# Mutating a minibinder against a DUF4375 protein

The starting design was a 75-residue minibinder with two helices joined by a loop, set against a DUF4375 domain-containing protein from Pseudomonadota. Structures and outcomes here are computed: a predicted interface score judged each effect, with no lab measurement.

Target sequence, possibly a single domain: MQPAFHDKANRLFSAITNDPRWDINDELLFQVAGFTFYGYCFGFGRLVCLMDADDIDAYVADKLTGLGAGAKYVQGMIARARQDFVTDEDAEPVDTDDPLSRLIGIGHSYFSADDFSPLVESVYKNYDLLSGE

Starting binder: MEEEESSSSSSEEEDLEAEISFLLEVLQRFSERLQGNIVDDRPEFSALFEINRALLKLVDALRRERKKKKKKKKQ

The predicted pose of the binder on its target:
């Protein structure tokens, strides 16, 4: 179960960050890719692989800090993304007007994908849309 | 017959697994409609997160049922 998670999540991560359009110095692109990647990992990892959510968070933190981002910055991104998955009895509905929640939702929507090409294109298209094209 | 119907932790675990499997199929259908675009206001975003919230509660319940079986075996 967990080896299948790492295999698929690593393939998606590499497909995004090895794309010629990838630019480590572009913070907006980093956030678009990061939140979309988290959404995928949580969907596949939590719901299909039945992984502990903290193990998913640790994996994503490791991948994003491995690109050179600061640990505190990455933990802030993960804490924000995790808010969309709380199950507390009094939790508010997810604010679907928030573009971060939409990115997380789109990544999550590929939870059962075998071919990541459409998700990689979604990352770069949504980056273009958010940057003003 | 009564043991089959009511007393087994395996029966409750099987029911939870079936419910999770059913909701994953529903989630997949909504997911296919969401793919690709963040700028449109789409009701499917709300549905995805609400279905996912229900699934997460079922996953938690399944994990609790599995813990009960481990404790019962240790006694």
């Amino acid at each position: 179960m967990q080896p299948a998670f790492h295999d698929k999540a690593n393939r998606l991560f590499s497909a995004i960050t090895n794309d010629p359009r990838w630019d480590i110095n572009d913070e907006l692109l980093f956030q678009v890719a990061g939140f979309t990647f988290y959404g995928y990992c949580f969907g596949f990892g939590r719901l299909v692989c039945l992984m502990d959510a903290d193990d998913i968070d640790a994996y994503v933190a490791d991948k994003l800090t491995g690109l050179g981002a600061g640990a505190k910055y990455v933990q802030g991104m993960i804490a924000r993304a995790r808010q969309d998955f709380v199950t507390d009895e009094d939790a508010e509905p997810v604010d679907t007007d928030d573009p971060l929640s939409r990115l997380i939702g789109i990544g999550h929507s590929y939870f059962s994908a075998d071919d990541f090409s459409p998700l990689v294109e979604s990352v770069y298209k949504n980056y273009d849309l958010l940057s003003g094209e | 017959m009564e043991e089959e119907e009511s007393s087994s932790s395996s029966s409750e675990e099987e029911d939870l697994e079936a419910e999770i499997s059913f909701l994953l199929e529903v989630l997949q259908r909504f997911s296919e409609r969401l793919q690709g675009n963040i700028v449109d206001d789409r009701p499917e975003f709300s549905a995805l997160f609400e279905i996912n919230r229900a699934l997460l509660k079922l996953v938690d319940a399944l994990r609790r049922e599995r813990k009960k079986k481990k404790k019962k075996k240790k006694q």

The binder's first helix lay against target L47, S109 and F111, and its loop placed I38 among target R102, L103, I106, N126 and L130. The second helix ran from F45, beside target I106, past target H108 and F85 to R63, which paired with target D52. Each mutant was built on the running best and compared with it. Mutations always refer to binder residues.

## L24Y+F45K+L56R

The predicted effect of L24Y+F45K+L56R was strongly negative, and no reliable pose emerged. L24 had rested on target L47 and F111, F45 on target T96, R102 and I106, and L56 on target F42, R46, F85 and T87. Putting positive charges into greasy sites beside target arginines was plausibly costly, though no single mutation can be blamed.

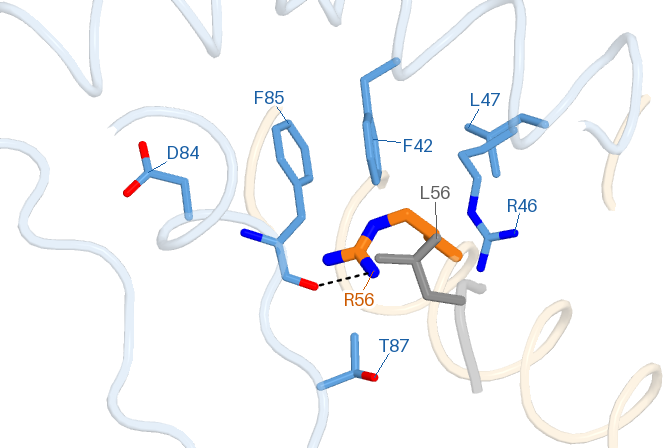
L56R near target F42, R46, F85 and T87, with the old side chain gray, the new one orange and target residues blue. In every panel, a dashed line is a polar contact in that particular model; a bond that most other predictions lack is treated as absent in the text.

## S31A

With S31A, the modelled interface improved, and this became the running best. The first-helix alanine sat against target S109, as the serine had. Elsewhere, binder Q28 gained a hydrogen bond to target S112 and the G36 backbone one to target N126, while binder Q35 and D40 lost theirs. Alanine favors helices and needs no polar partner, which may explain the gain.

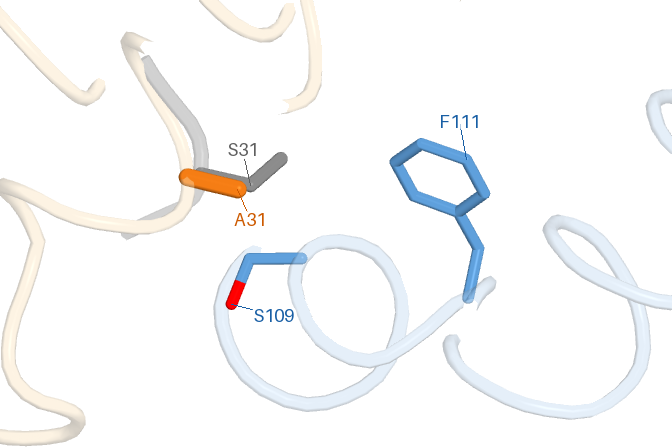
S31A with target S109 and F111.

## L48Q+V59M+D60E

L48Q+V59M+D60E was computed to be unfavorable. In the second helix, Q48 hydrogen-bonded to the backbone of target G105, where leucine had simply packed. M59 touched target R46 and L47 but left L50, and E60 lost the aspartate's salt bridge to target R46. The new hydrogen bond apparently did not offset the other changes.

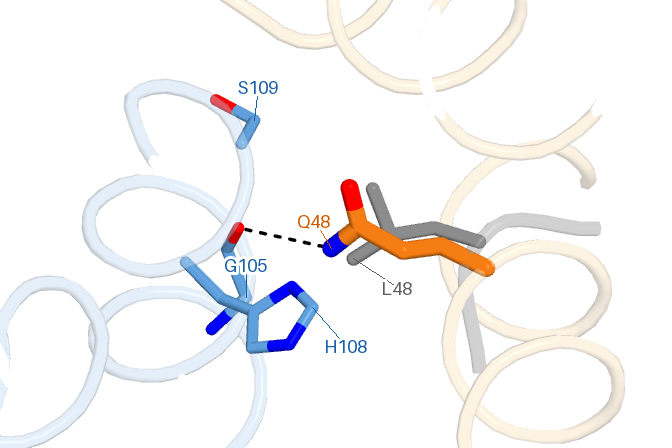
L48Q with target G105, H108 and S109.

## R53L+V59Y+D60Y

R53L+V59Y+D60Y was far inferior by the score and could not be placed with confidence. R53 had only skimmed the target loop from V86 to P93, V59 had met target L47 and L50, and D60 had paired with target R46. Adjacent tyrosines may have crowded this end of the helix, but without a pose that remains a guess.

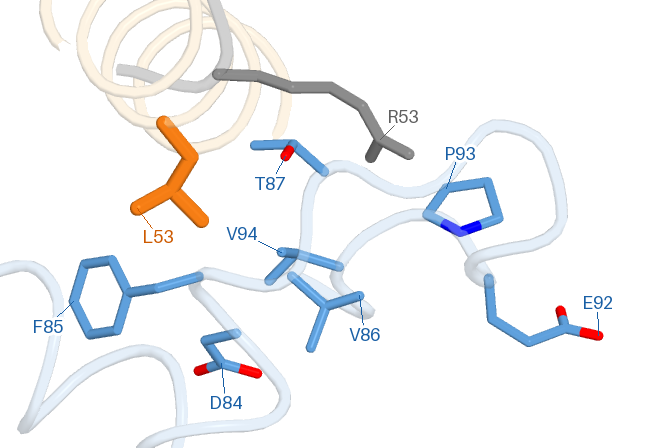
R53L, laid onto the earlier design's pose, near target V86, T87, E92 and P93.

## Q28L+L48Y+D60N

The modelled interface improved greatly with Q28L+L48Y+D60N, which joined S31A in the running best. L28 traded a hydrogen bond to target S112 for packing on target F111. Y48 lay against target H108 and S109, hydrogen-bonding to their backbones and to the histidine side chain. N60 replaced the salt bridge with hydrogen bonds to target R46 and T87. Each suited its surroundings, but this mutant alone could not divide the credit.

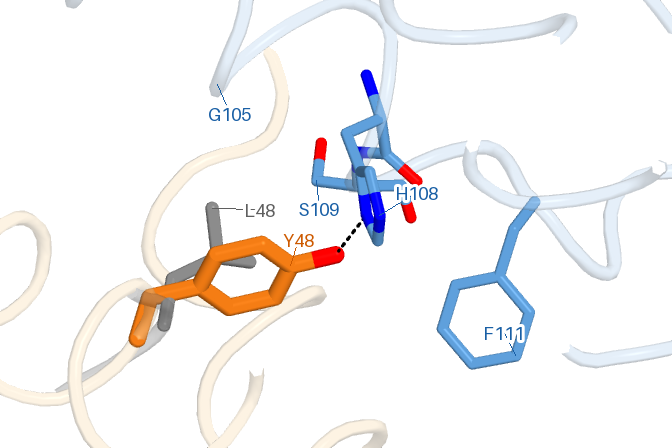
L48Y with target G105, H108, S109 and F111.

## L56Y

For L56Y, the predicted effect was strongly negative. The tyrosine kept the leucine's contacts with target F42, R46 and F85, left T87, reached L47 and hydrogen-bonded to H108. New contacts need not mean a better fit: this pocket probably suits a compact, nonpolar side chain more than a long polar ring.

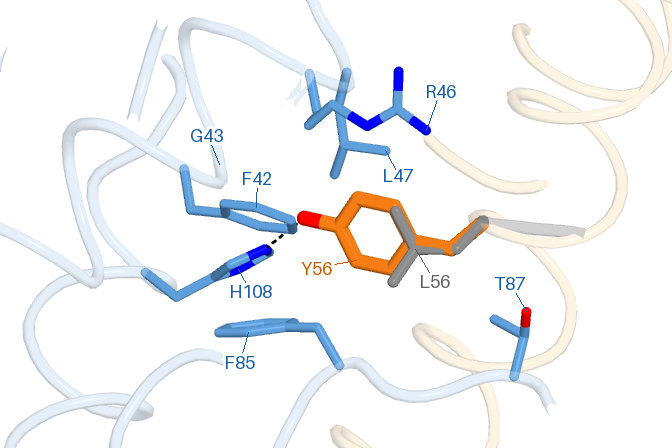
L56Y among target F42, R46, L47, F85, T87 and H108.

## Y48F

Y48F was computed to be highly unfavorable. Phenylalanine still packed against target H108 and S109, but the hydrogen bonds to them vanished. Because only a hydroxyl was removed, the comparison points to that group as a major contributor, probably by anchoring the ring to the target's backbone and histidine.

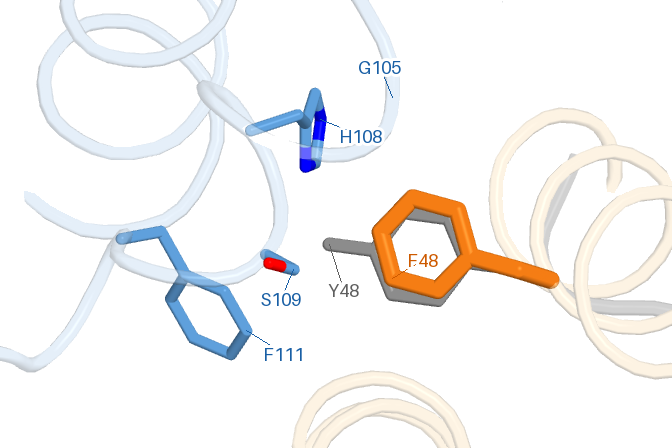
Y48F with target G105, H108, S109 and F111.

## F49W

The modelled interface deteriorated with F49W. Phenylalanine, in the second helix, had fitted among target V94, T96 and G105. Tryptophan left T96 and spread onto target D84, F85 and I104, while binder F45 lost touch with target R102 and binder L56 with target R46. The larger ring may have nudged its neighbors out of place.

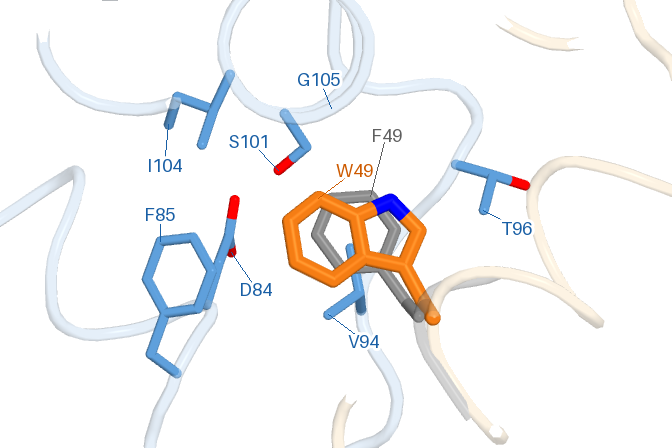
F49W among target D84, F85, V94, T96, I104 and G105.

## Q35N+N37K+I38V

The loop mutant Q35N+N37K+I38V was level with the running best and was not kept. N35 lost the glutamine's hydrogen bond to the target S109 backbone, and K37 gave up packing on target L129. V38 stayed against target L103, N126 and L130, and binder D41 gained contacts with target T96 and D97. The loop seemed able to compensate for modest changes.

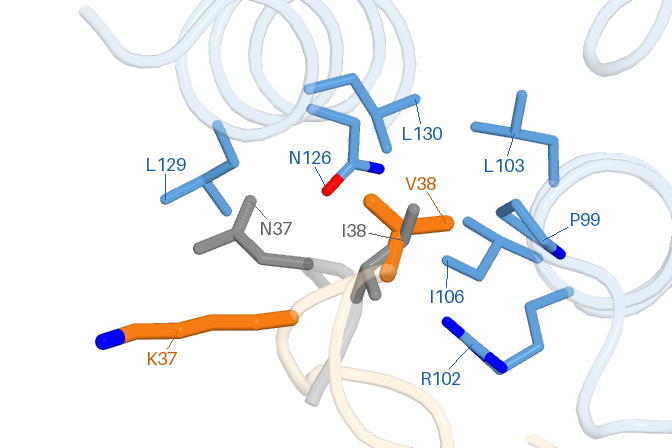
I38V and N37K near target R102, L103, I106, N126, L129 and L130.

## F49Y

F49Y was inferior by the score. The tyrosine left target T96, met target D84 and F85, and hydrogen-bonded to target D84 and the backbones of S101 and G105. Like tryptophan, it added size and polarity, so the site may prefer a plain phenyl ring. A buried hydroxyl must repay the cost of shedding water, and this one perhaps did not.

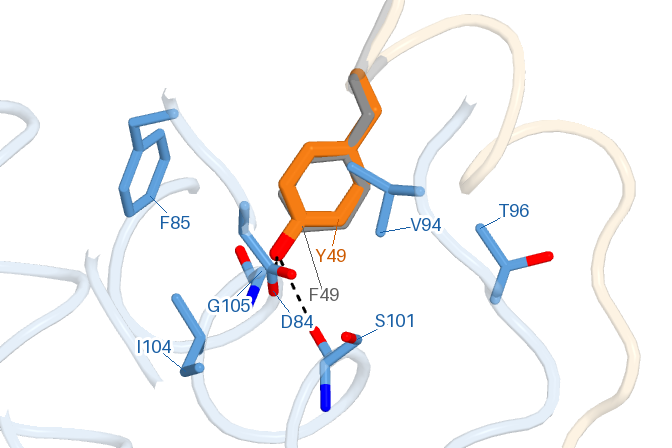
F49Y among target D84, F85, V94, T96, S101 and G105.

## V59A

With V59A, the modelled interface deteriorated sharply. Valine had packed against target L50, whereas alanine merely grazed target R46. Binder F49 also lost target T96, and binder R53 its hydrogen bond to the target A91 backbone. A small hydrophobic contact may thus have helped seat much of the second helix.

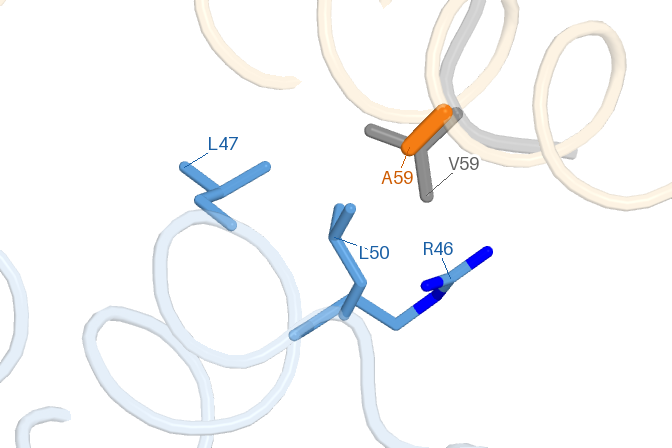
V59A with target R46, L47 and L50.

## Y48F+L62V+R63L

Y48F+L62V+R63L had a strongly negative predicted effect. F48 again lacked the hydrogen bonds to target H108 and S109, and position 62 stayed at the fringe of target L50. L63 lost the arginine's salt bridge to target D52 and hydrogen bond to the target L50 backbone. Since Y48F alone had caused a large drop, the cost of the other mutations could not be read.

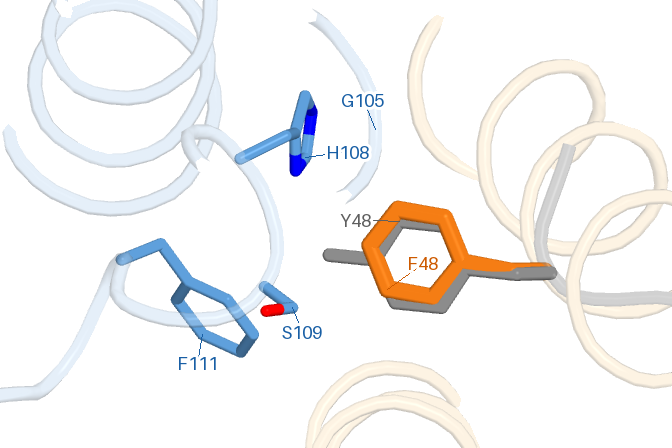
Y48F with target G105, H108, S109 and F111.

## L24F

L24F was computed to be unfavorable. The first-helix phenylalanine kept the leucine's contacts with target L47 and F111 and added target V48. The contacts do not explain the decline, although a rigid ring may fit this patch less comfortably.

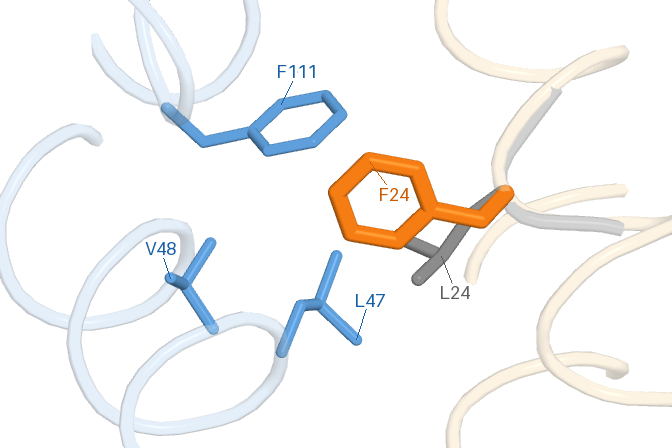
L24F with target L47, V48 and F111.

## D40W+F49L+L56H

D40W+F49L+L56H proved far inferior by the score. In the loop, W40 packed on target R102 and I106, where aspartate had made little contact. However, L49 retained only target V94, and H56 put a polar ring against target F42, R46 and F85 while losing T87. Poorer filling of these second-helix sites plausibly outweighed any gain in the loop.

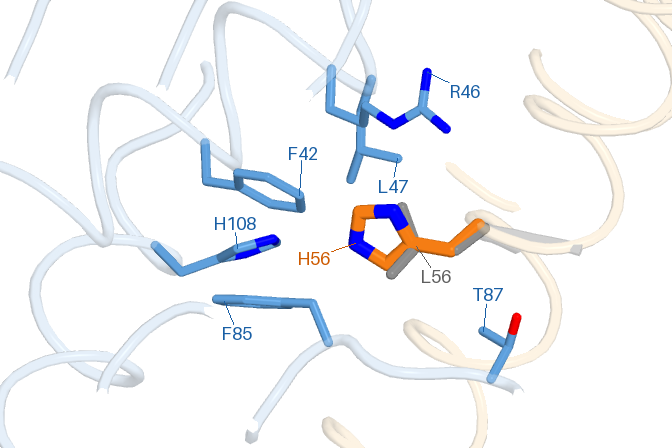
L56H among target F42, R46, L47, F85, T87 and H108.

## K57N

The predicted effect of K57N was neutral, so lysine stayed. Both side chains leaned from the second helix onto target T87, suggesting that this contact needed neither a positive charge nor a long reach.

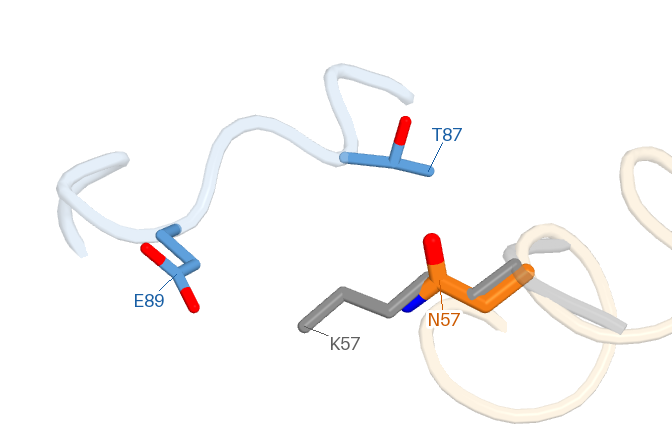
K57N with target T87 and E89.

## N52Y

The modelled interface deteriorated markedly with N52Y. Binder N52, midway along the second helix, had hydrogen-bonded to target H108. Tyrosine replaced that bond with packing on target F85 and H108, while binder R53 shifted its backbone partners and binder R63 lost its salt bridge to target D52. The ring may have been too bulky for a site suited to a small polar group.

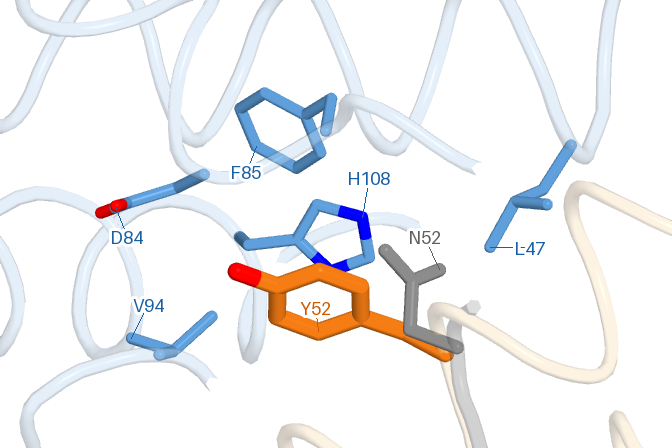
N52Y among target L47, D84, F85, V94 and H108.

## S6I+V26K+Q35N

S6I+V26K+Q35N was computed to be about neutral and was not adopted. Positions 6 and 26, in the first helix, had no lasting target contact before or after. N35 lost the glutamine's hold on target S109 and Y110. This agreed with the earlier loop mutant in suggesting that those contacts were dispensable.

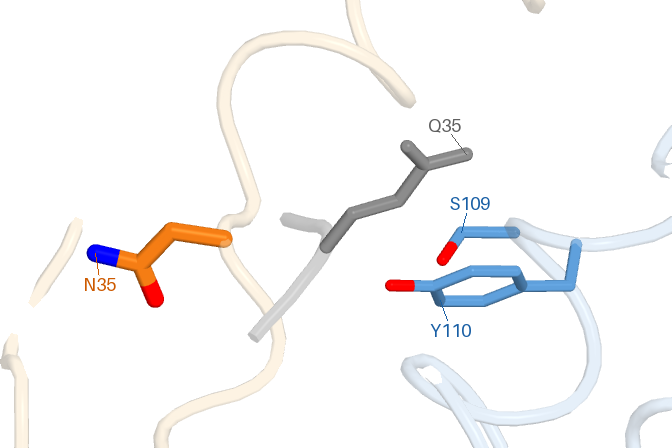
Q35N with target S109 and Y110.

## L56K+V59I+R63K

For L56K+V59I+R63K, the predicted effect was strongly negative. K56 lost packing on target F42, R46 and F85, hydrogen-bonded to the F85 backbone and came near the like charge of target R82. I59 kept target L50 and added R46 and L47, while K63 preserved the salt bridge to target D52. Vacating the pocket at position 56 was the likeliest cause, though it was not isolated.

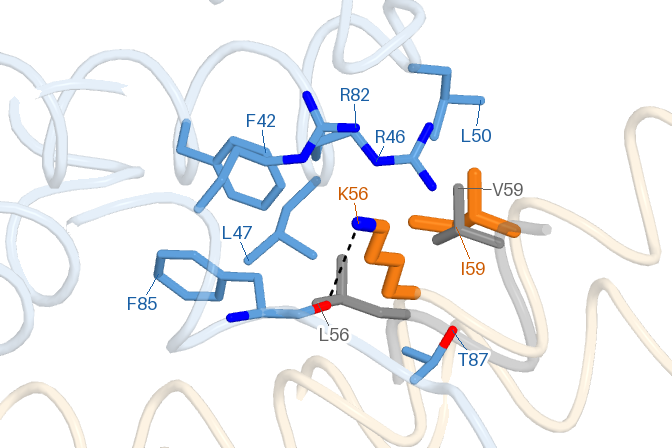
L56K and V59I near target F42, R46, L47, L50, R82, F85 and T87.

## F45S

F45S was inferior by the score. At the start of the second helix, phenylalanine had covered target T96, R102 and I106, but serine reached only T96. It was probably too small and polar to shield the isoleucine and the arginine's hydrocarbon stem.

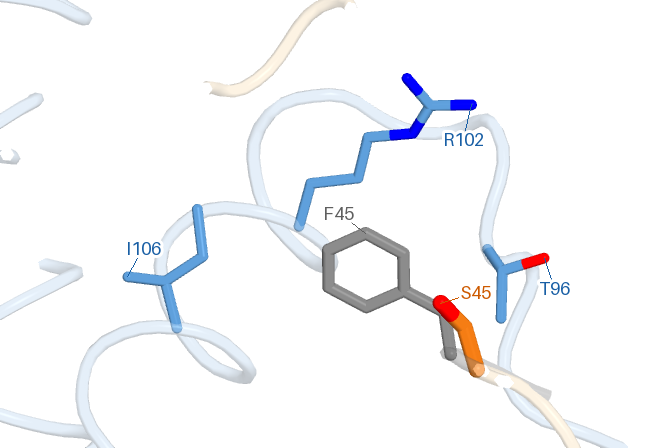
F45S with target T96, R102 and I106.

## The resulting design

The best design overall carried Q28L+S31A+L48Y+D60N. It was far superior to the start by the score, and its interface was predicted with confidence.

Final binder: MEEEESSSSSSEEEDLEAEISFLLEVLLRFAERLQGNIVDDRPEFSAYFEINRALLKLVNALRRERKKKKKKKKQ

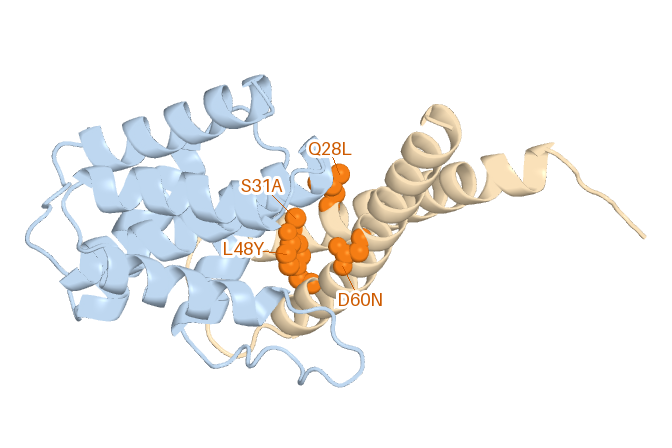
The final complex, with the target pale blue, the binder pale orange and the side chains that differ from the start as orange spheres.

## What this target wants

The predictions favor an interface carried mainly by the binder's second helix. Position 48 wants tyrosine, with its hydroxyl engaging target H108 and S109, and position 52 a small polar side chain such as asparagine beside target H108. Around these, they favor phenylalanines at 45 and 49, leucine at 56 against target F42 and F85, and valine at 59 against target L50.

In the first helix, the modelled interface prefers leucine at 24 and alanine at 31. Leucine at 28 and asparagine at 60 belong to the best combination, though neither was tested alone. Binder positions 35, 37, 38 and 57 tolerated the modest changes tried.

The predictions argue against shrinking 45 or 59, adding bulk at 24, 49 or 52, placing polar or charged groups at 56, and removing the hydroxyl at 48. Extra contacts often accompanied inferior designs, so matching each site's size and polarity appears to matter more than touching more of the target.